A nanobody against bacterial 3-dehydroquinate dehydratase

The starting design is a nanobody (VHH) that sits along a strand of bacterial 3-dehydroquinate dehydratase and reaches the helices on either side.

Target sequence: MAKVIVIHGPNLNMLGLREPEIYGINTLKEINERLLEEANRLGLDIETFQTNGEGEIIDLIQSARQSSDALILNPGAYSHYSLAIRDAVSAAGLPTIEVHLSNIYSRERFRRKSVIAGVCLGQITGFGIDSYILALHAVSRLLGQAPPR

Starting nanobody: EVQLVESGGRLVRTGGSLRLSCAASGFTFSRYAMGWFRQAPGKEREVVAAISGTIGITWHADFVKGRFTISRDNAKNTVYLQMNSLKPEDTAVYYCAAGLMVPFGNGEEEYDYWGQGTQVTVSS

Here is the predicted structure of the unmutated complex.
């Protein structure tokens, strides 16, 4: 069974508590429940993590290299400037999909660039919780996992 | 019925060691992240350590790094906290908890199930 690590970056633990007009009303717990349900349907074994720390994201990516087959990463604002996370993703060599809840290209000019996307297989942005769900489907197809009968 | 039952708390001297255990039942243990929390009288409950389900990625709070180690045995449905170099400020009720995600840092709301706690007292 393919193993996928999902990393929720900074401030995602505040979902549903602040700025619902930007990020929606879903809590991180609701996102994780939906992820687990969909992963079960796809035959994927997932484990999810949340941290606000750049270094902790790097450590998680390094652990994922040794223990998993793919990475789904929402790096939050680190997408726009963290060469350290970019280098960690590149060095891990895992298939990685960058996700964002909001459409980062419709936001402030400083949010419209990801220094991480170039080392990922792709980026899914702007679909709320479905950015994560679509990323699971992309991983499933990449790893050759068939949908449940 | 989900149950989390902590054990192993007792009185120990400063510099001593203690191992806490938490036996889990009523859910698929390997699917859940486990955490240890502690609460001293008059203080808010705080996270001590967390461990992921099958992969076993661990996180420890800075105030316990190098002294405490979380581990799990999925065959026995048990999570452990090995506590070394104990200090009086480690005196607290220790709780185990289970959830579907590992929050690095305080993420008490991400845990669905909680034990009743076990008292650890560190004397001078």
């Amino acid at each position: 069974m393919a193993k996928v690590i999902v990393i929720h970056g900074p401030n995602l633990n505040m979902l549903g508590l602040r700025e619902p007009e930007i990020y929606g009303i879903n809590t991180l717990k609701e996102i994780n429940e939906r992820l687990l349900e969909e992963a079960n349907r796809l035959g994927l074994d997932i484990e999810t993590f949340q941290t606000n720390g750049e270094g902790e994201i790097i450590d998680l990516i390094q652990s994922a290299r040794q223990s998993s087959d793919a990475l789904i990463l929402n790096p939050g604002a680190y997408s726009h400037y963290s060469l350290a996370i970019r280098d960690a993703v590149s060095a891990a060599g895992l298939p990685t999909i960058e996700v964002h809840l909001s459409n980062i290209y419709s936001r402030e000019r400083f949010r419209r660039k990801s220094v991480i996307a170039g080392v990922c297989l792709g980026q899914i942005t702007g679909f709320g919780i479905d950015s994560y769900i679509l990323a699971l489907h992309a991983v499933s197809r990449l790893l050759g996992q068939a949908p449940p009968r | 019925e989900v149950q989390l039952v902590e054990s192993g708390g007792r009185l120990v001297r400063t510099g001593g060691s203690l191992r806490l255990s938490c036996a889990a039942s009523g859910f698929t243990f390997s699917r859940y992240a486990m955490g240890w929390f502690r609460q001293a009288p008059g203080k808010e409950r705080e996270v001590v350590a967390a461990i992921s389900g099958t992969i076993g990625i661990t996180w420890h709070a800075d105030f316990v790094k190098g002294r405490f180690t979380i581990s799990r045995d999925n065959a026995k449905n048990t999570v452990y906290l090995q506590m070394n170099s104990l200090k009086p400020e480690d005196t607290a009720v220790y709780y185990c908890a289970a959830g579907l995600m590992v929050p690095f840092g305080n993420g008490e709301e991400e845990y669905d199930y909680w034990g009743q706690g076990t008292q650890v007292t560190v004397s001078s």

Nothing here is measured; all structures and binding effects are computed predictions. Numbering is sequential along each chain and follows no antibody scheme.

In CDR3, Val102 and Phe104 pair their backbones with the target strand at Thr48 and Gln50, Leu100 and Met101 pack alongside, and Asp112 forms a salt bridge with target Lys29. CDR2 hydrogen-bonds to target Glu47 and packs around target Phe49. Each variant is made from the parent, the best design so far.

1. Variant I57T is predicted to be strongly affinity-lowering. In the parent, CDR2 Ile57 rests against target Phe49, Leu60 and Ser63. The smaller, polar threonine may cover this largely greasy patch poorly, but the variant has no reliable pose to confirm it.

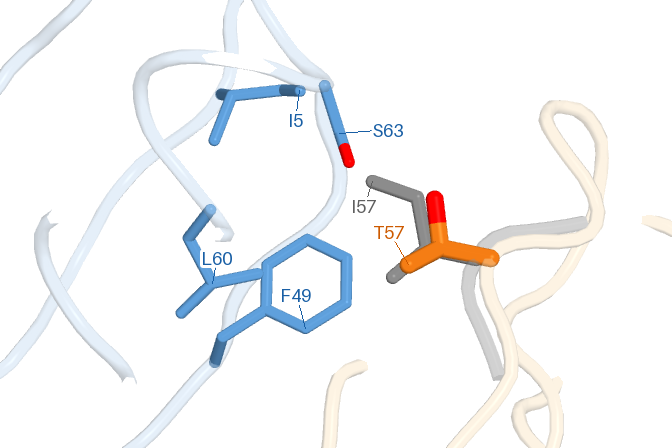
I57T, laid onto the parent's pose, with the old side chain gray, the new one orange, and target Phe49, Leu60 and Ser63 blue. Dashes in these pictures mark polar contacts in a single prediction; the text goes by what most predictions agree on, which may be fewer bonds.

2. The binder bearing S52W and I57V is expected to stick far worse than the parent. CDR2 Ser52 normally bonds to target Glu47 and touches Phe49. Tryptophan may crowd that spot while valine shortens the reach of position 57, but the placement is uncertain and neither swap is isolated.

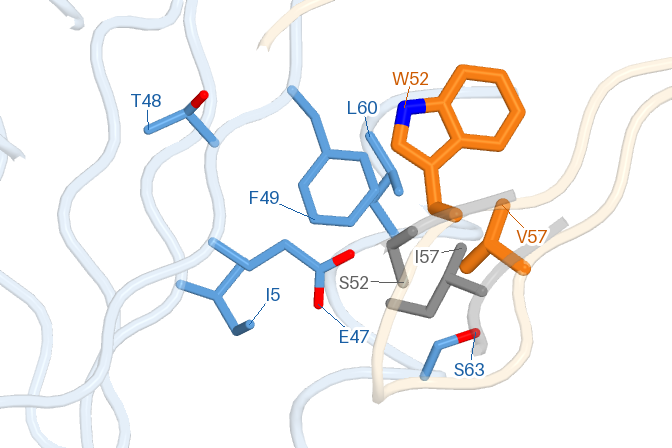
S52W and I57V near target Glu47, Phe49 and Leu60.

3. The computed outcome of S52K with L100I is a large loss of target engagement. A long cation replaces the serine beside target Glu47, and a beta-branched residue replaces the CDR3 leucine on target Leu36. No dependable pose emerges to show which matters.

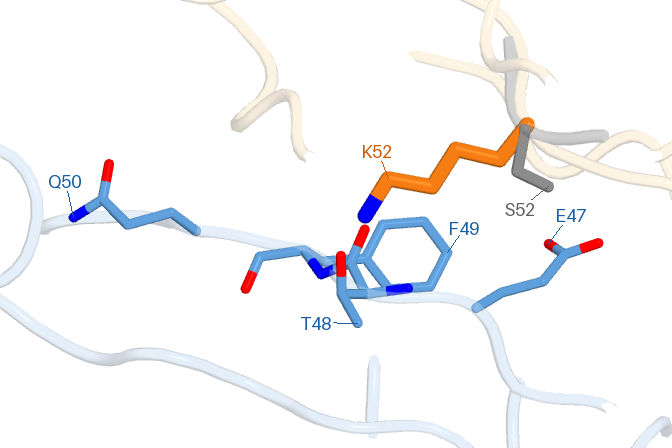
S52K, laid onto the parent's pose, by target Glu47 and Phe49.

4. Variant S52Q with D112Q is modelled as sharply affinity-lowering. It removes the hydroxyl that bonds to target Glu47 and the charge that pairs with target Lys29, and cannot be placed with confidence. All three larger residues at 52 accompany losses, suggesting limited room, though each comes with a second swap.

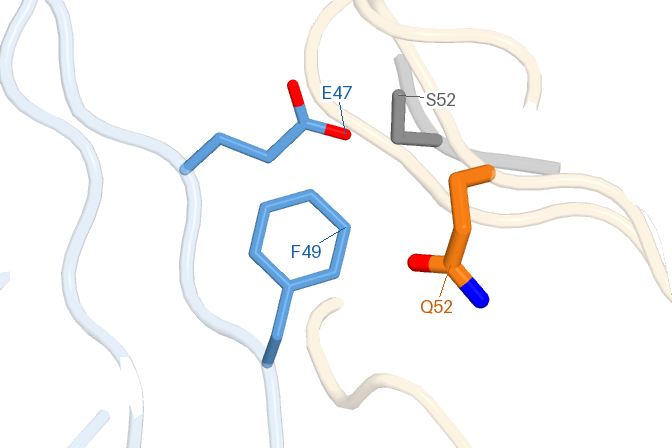
S52Q beside target Glu47 and Phe49.

5. With T54S, the binder is predicted to hold the target far less well than the parent. CDR2 Thr54 bonds to target Glu47 through both backbone and side chain. Serine keeps the hydroxyl and drops only a methyl, so these contacts do not explain the loss, and the new pose is unreliable.

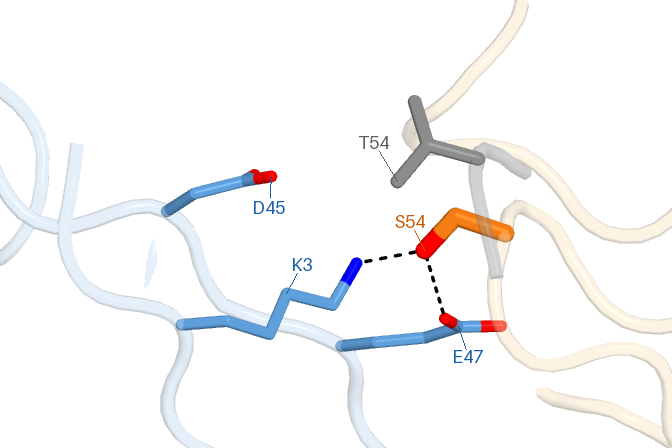
T54S with target Lys3, Asp45 and Glu47.

6. For E110Y, the predicted outcome is a large loss of engagement. CDR3 Glu110 only grazes target Leu28, Lys29 and Asn32. The tyrosine variant has no trustworthy pose, leaving the cause unclear.

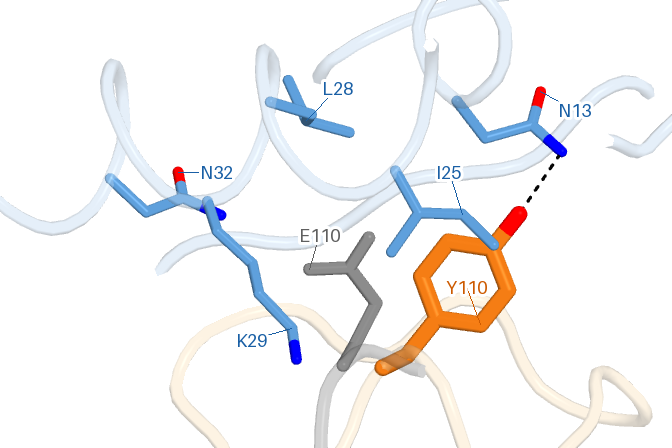
E110Y near target Leu28, Lys29 and Asn32.

7. Variant F104D is computed to lower affinity greatly. CDR3 Phe104 lies against target Thr51, Glu56 and Leu60. The new pose is uncertain, but aspartate probably sacrifices the ring's packing and brings a negative charge toward Glu56.

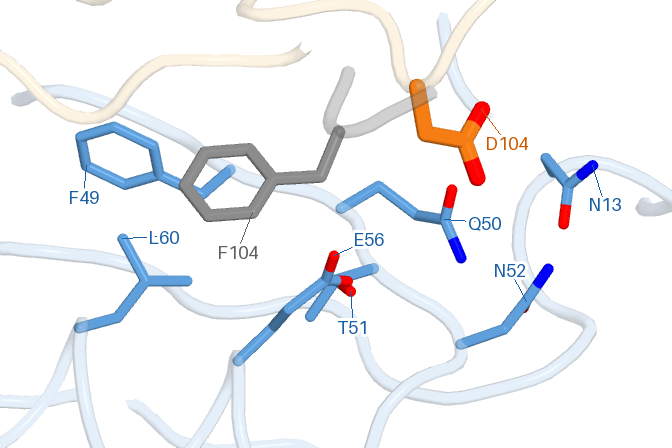
F104D among target Thr51, Glu56 and Leu60.

8. The binder bearing E109F and D112N in CDR3 is expected to stick far worse than the parent. Glu109 makes little contact, whereas Phe109 reaches target Glu21 and Ile25. However, Asn112 loses the salt bridge to target Lys29, and CDR2 loses two hydrogen bonds to target Glu47. The added packing apparently cannot compensate.

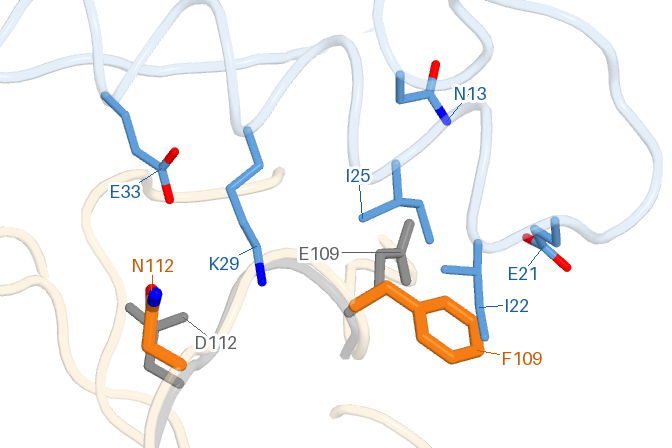
E109F and D112N with target Glu21, Ile25, Lys29 and Glu33.

9. The modelled outcome of P103I is improved engagement. Like the proline, CDR3 Ile103 only brushes target Gln50. Elsewhere, binder Gly53 gains a backbone hydrogen bond to target Glu47 and binder Phe104 meets target Phe49, while binder Met101 leaves target Gln50. Replacing the rigid proline may let the loop settle better. P103I is carried forward.

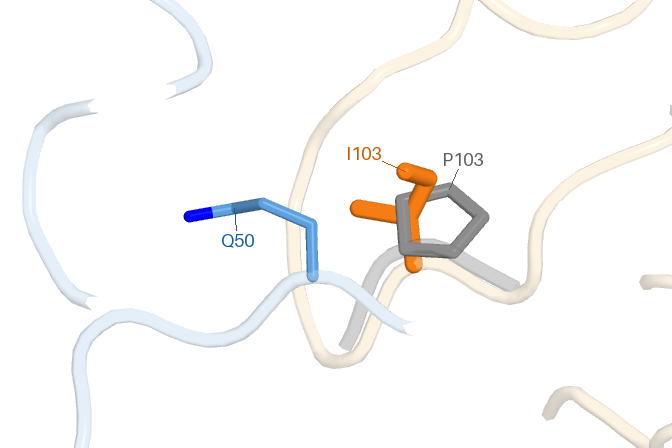
P103I beside target Gln50.

10. Variant T54S, on the new parent, is predicted to be affinity-preserving. Here Thr54 makes only a backbone bond to target Glu47; serine keeps it and adds bonds to target Lys3 and Glu47, without net benefit. The contrast with variant 5 suggests that P103I makes the interface more tolerant. The parent stays.

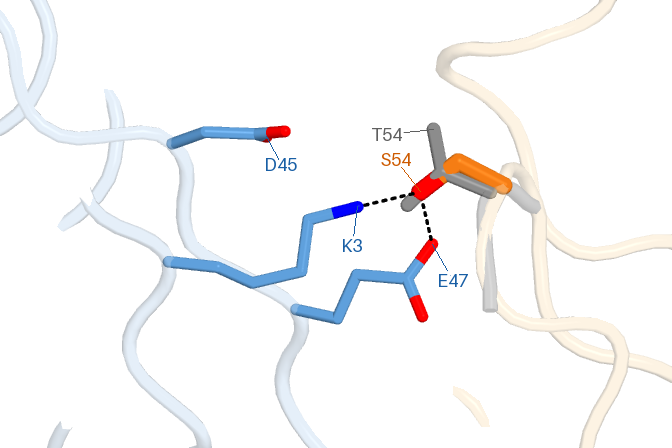
T54S near target Lys3, Asp45 and Glu47.

11. The binder bearing L100Y is expected to stick worse than the parent. Tyr100 still contacts target Leu36 but loses the backbone hydrogen bond that Leu100 makes to target Thr48 in this parent. The bulkier ring may nudge CDR3 away from the strand.

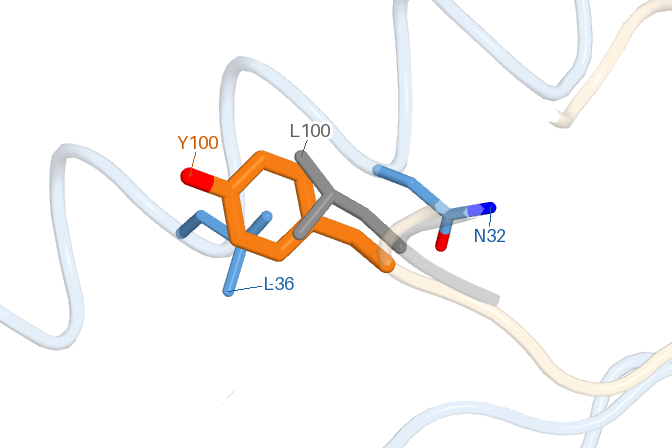
L100Y by target Asn32 and Leu36.

12. For T54S with I57T, the computed outcome is essentially no change in engagement. Ser54 again bonds to target Lys3 and Glu47. Thr57 keeps only target Leu60 of its three former contacts, while binder Ile55 picks up target Phe49, perhaps compensating. Two swaps that each hurt the starting design are tolerated here, but neither is kept.

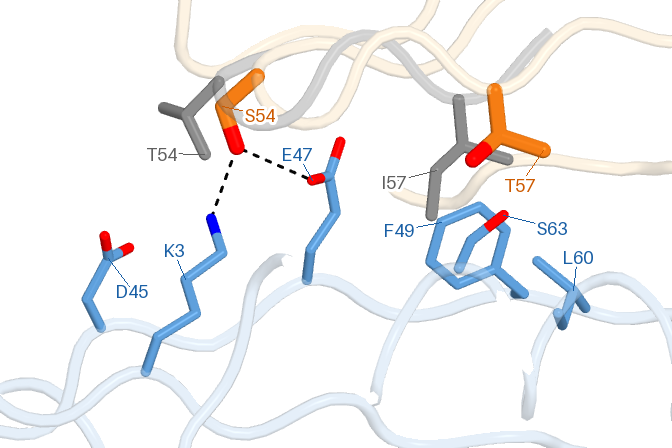
T54S and I57T with target Lys3, Glu47, Phe49 and Leu60.

13. Variant V102M with N106D is predicted to be affinity-enhancing. Met102 keeps valine's backbone pairing with target Thr48 and Gln50 and its contact with Phe49. CDR3 position 106 has no lasting target contact before or after. In CDR2, Thr54 gains a bond to target Lys3, and Ile55 trades its backbone bond to target Glu47 for contact with Phe49. Methionine may fit better, or aspartate may influence the loop; the effects cannot be separated. Both swaps are carried forward.

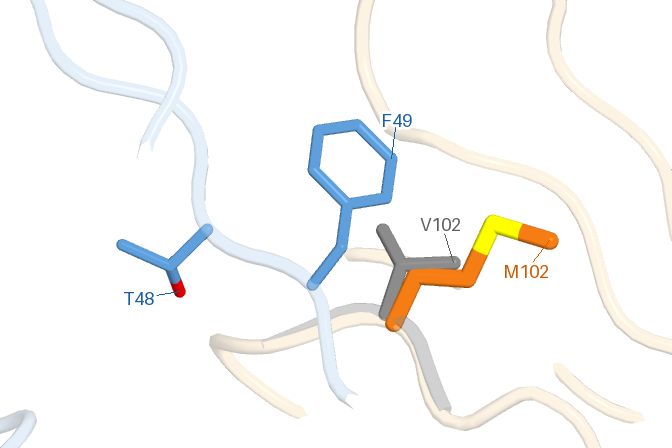
V102M against target Thr48 and Phe49.

14. With E110F, the binder is expected to hold the target better than the parent. Glu110 merely skims target Lys29, whereas Phe110 nestles against target Asn13, Leu28 and Lys29, and binder Glu109 gains a backbone bond to that lysine. The ring plausibly covers the leucine and the lysine's hydrocarbon stem. The similar tyrosine fares badly in variant 6, so its hydroxyl or the different parent may matter. E110F is carried forward.

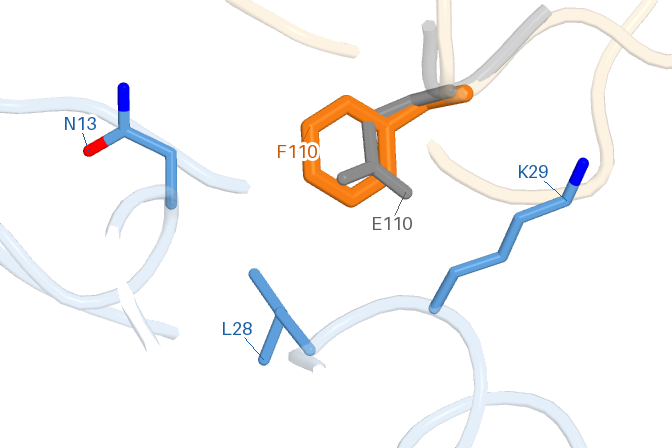
E110F with target Asn13, Leu28 and Lys29.

15. The predicted outcome of E109A is about the same engagement. Ala109 loses the backbone bond to target Lys29 and makes only glancing contact, so neither that bond nor the glutamate's charge appears essential. The parent stays.

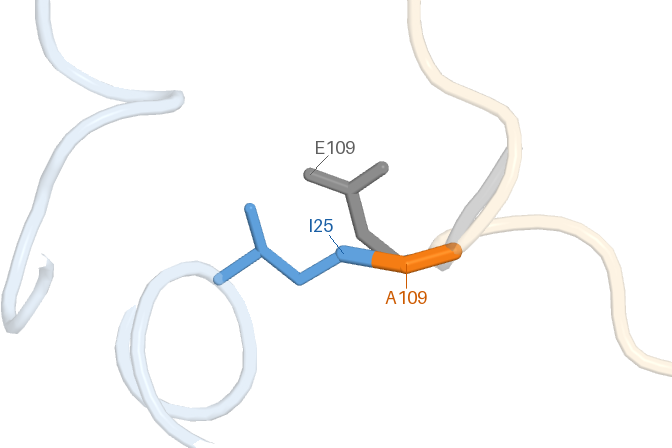
E109A near target Ile25.

16. Variant T54S with F110L is modelled as affinity-preserving. Ser54 retains threonine's bonds to target Lys3 and Glu47. Leu110 keeps contact with target Lys29 but gives up Asn13 and Leu28. A smaller hydrophobe seems adequate, at least alongside Ser54. Neither swap is kept.

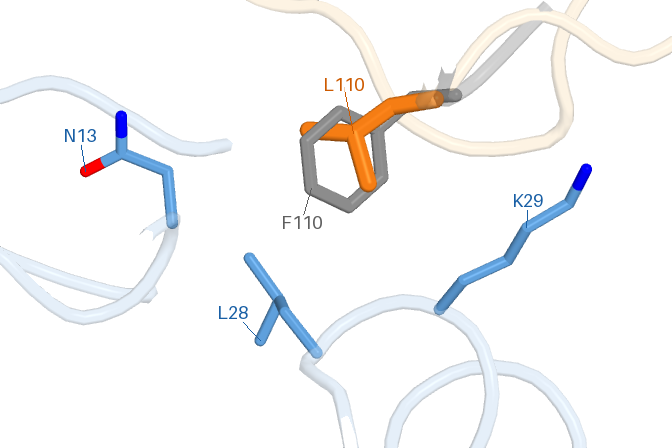
F110L by target Asn13, Leu28 and Lys29.

17. The binder bearing I55E is predicted to stick about as well as the parent. CDR2 Glu55 retains isoleucine's packing against target Ile5, Glu47 and Phe49, adding a salt bridge to target Lys3 and hydrogen bonds to Ser63 and Ser67. The like charge of nearby Glu47 and the cost of shedding water may cancel those gains. The parent stays.

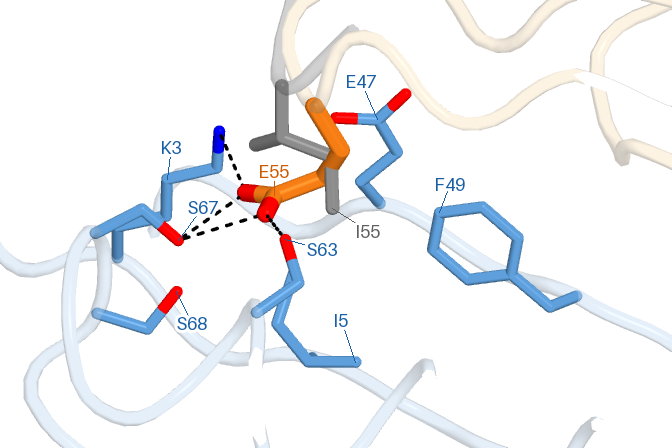
I55E among target Lys3, Ile5, Glu47, Phe49, Ser63 and Ser67.

The best design is variant 14, which carries V102M, P103I, N106D and E110F. It is predicted to bind far better than the start, with a confidently modelled interface.

Final nanobody: EVQLVESGGRLVRTGGSLRLSCAASGFTFSRYAMGWFRQAPGKEREVVAAISGTIGITWHADFVKGRFTISRDNAKNTVYLQMNSLKPEDTAVYYCAAGLMMIFGDGEEFYDYWGQGTQVTVSS

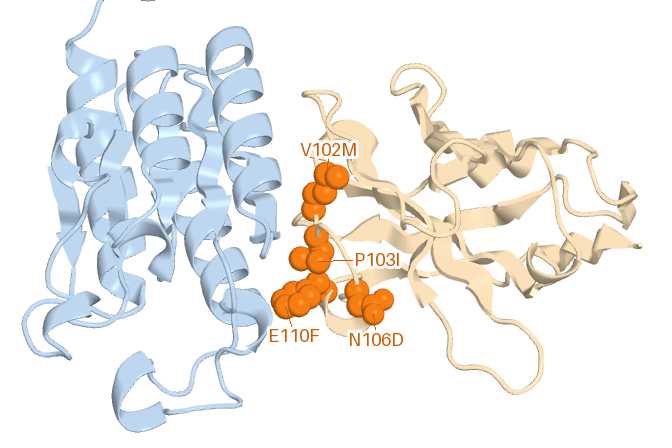
The final complex, with the target pale blue, the binder pale orange and the side chains that differ from the start as orange spheres.

The predictions favor a binder whose CDR3 backbone, at positions 100, 102 and 104, bonds to target Thr48 and Gln50, with hydrophobic side chains packed around that strand. Leu100 covers target Leu36, Met101 and Met102 meet target Phe49, and Phe104 spans target Phe49 to Leu60. Isoleucine is preferred to proline at 103, and Met102 is favored together with Asp106. Around target Lys29, the favored arrangement is an acid at 112 and phenylalanine at 110, with leucine tolerated there alongside Ser54.

In CDR2, the predictions favor small residues at 52 to 54 that offer hydrogen bonds to target Glu47 and Lys3, followed by side chains at 55 and 57 that cover target Ile5, Phe49 and Leu60. They argue against aspartate at 104 and tyrosine at 100 and, less directly, against enlarging residue 52 or neutralizing Asp112. Tyr110, Ser54 and Thr57 are all costly in the starting design, but the last two are tolerated together once Ile103 is present, so a swap is best judged in the design that will carry it.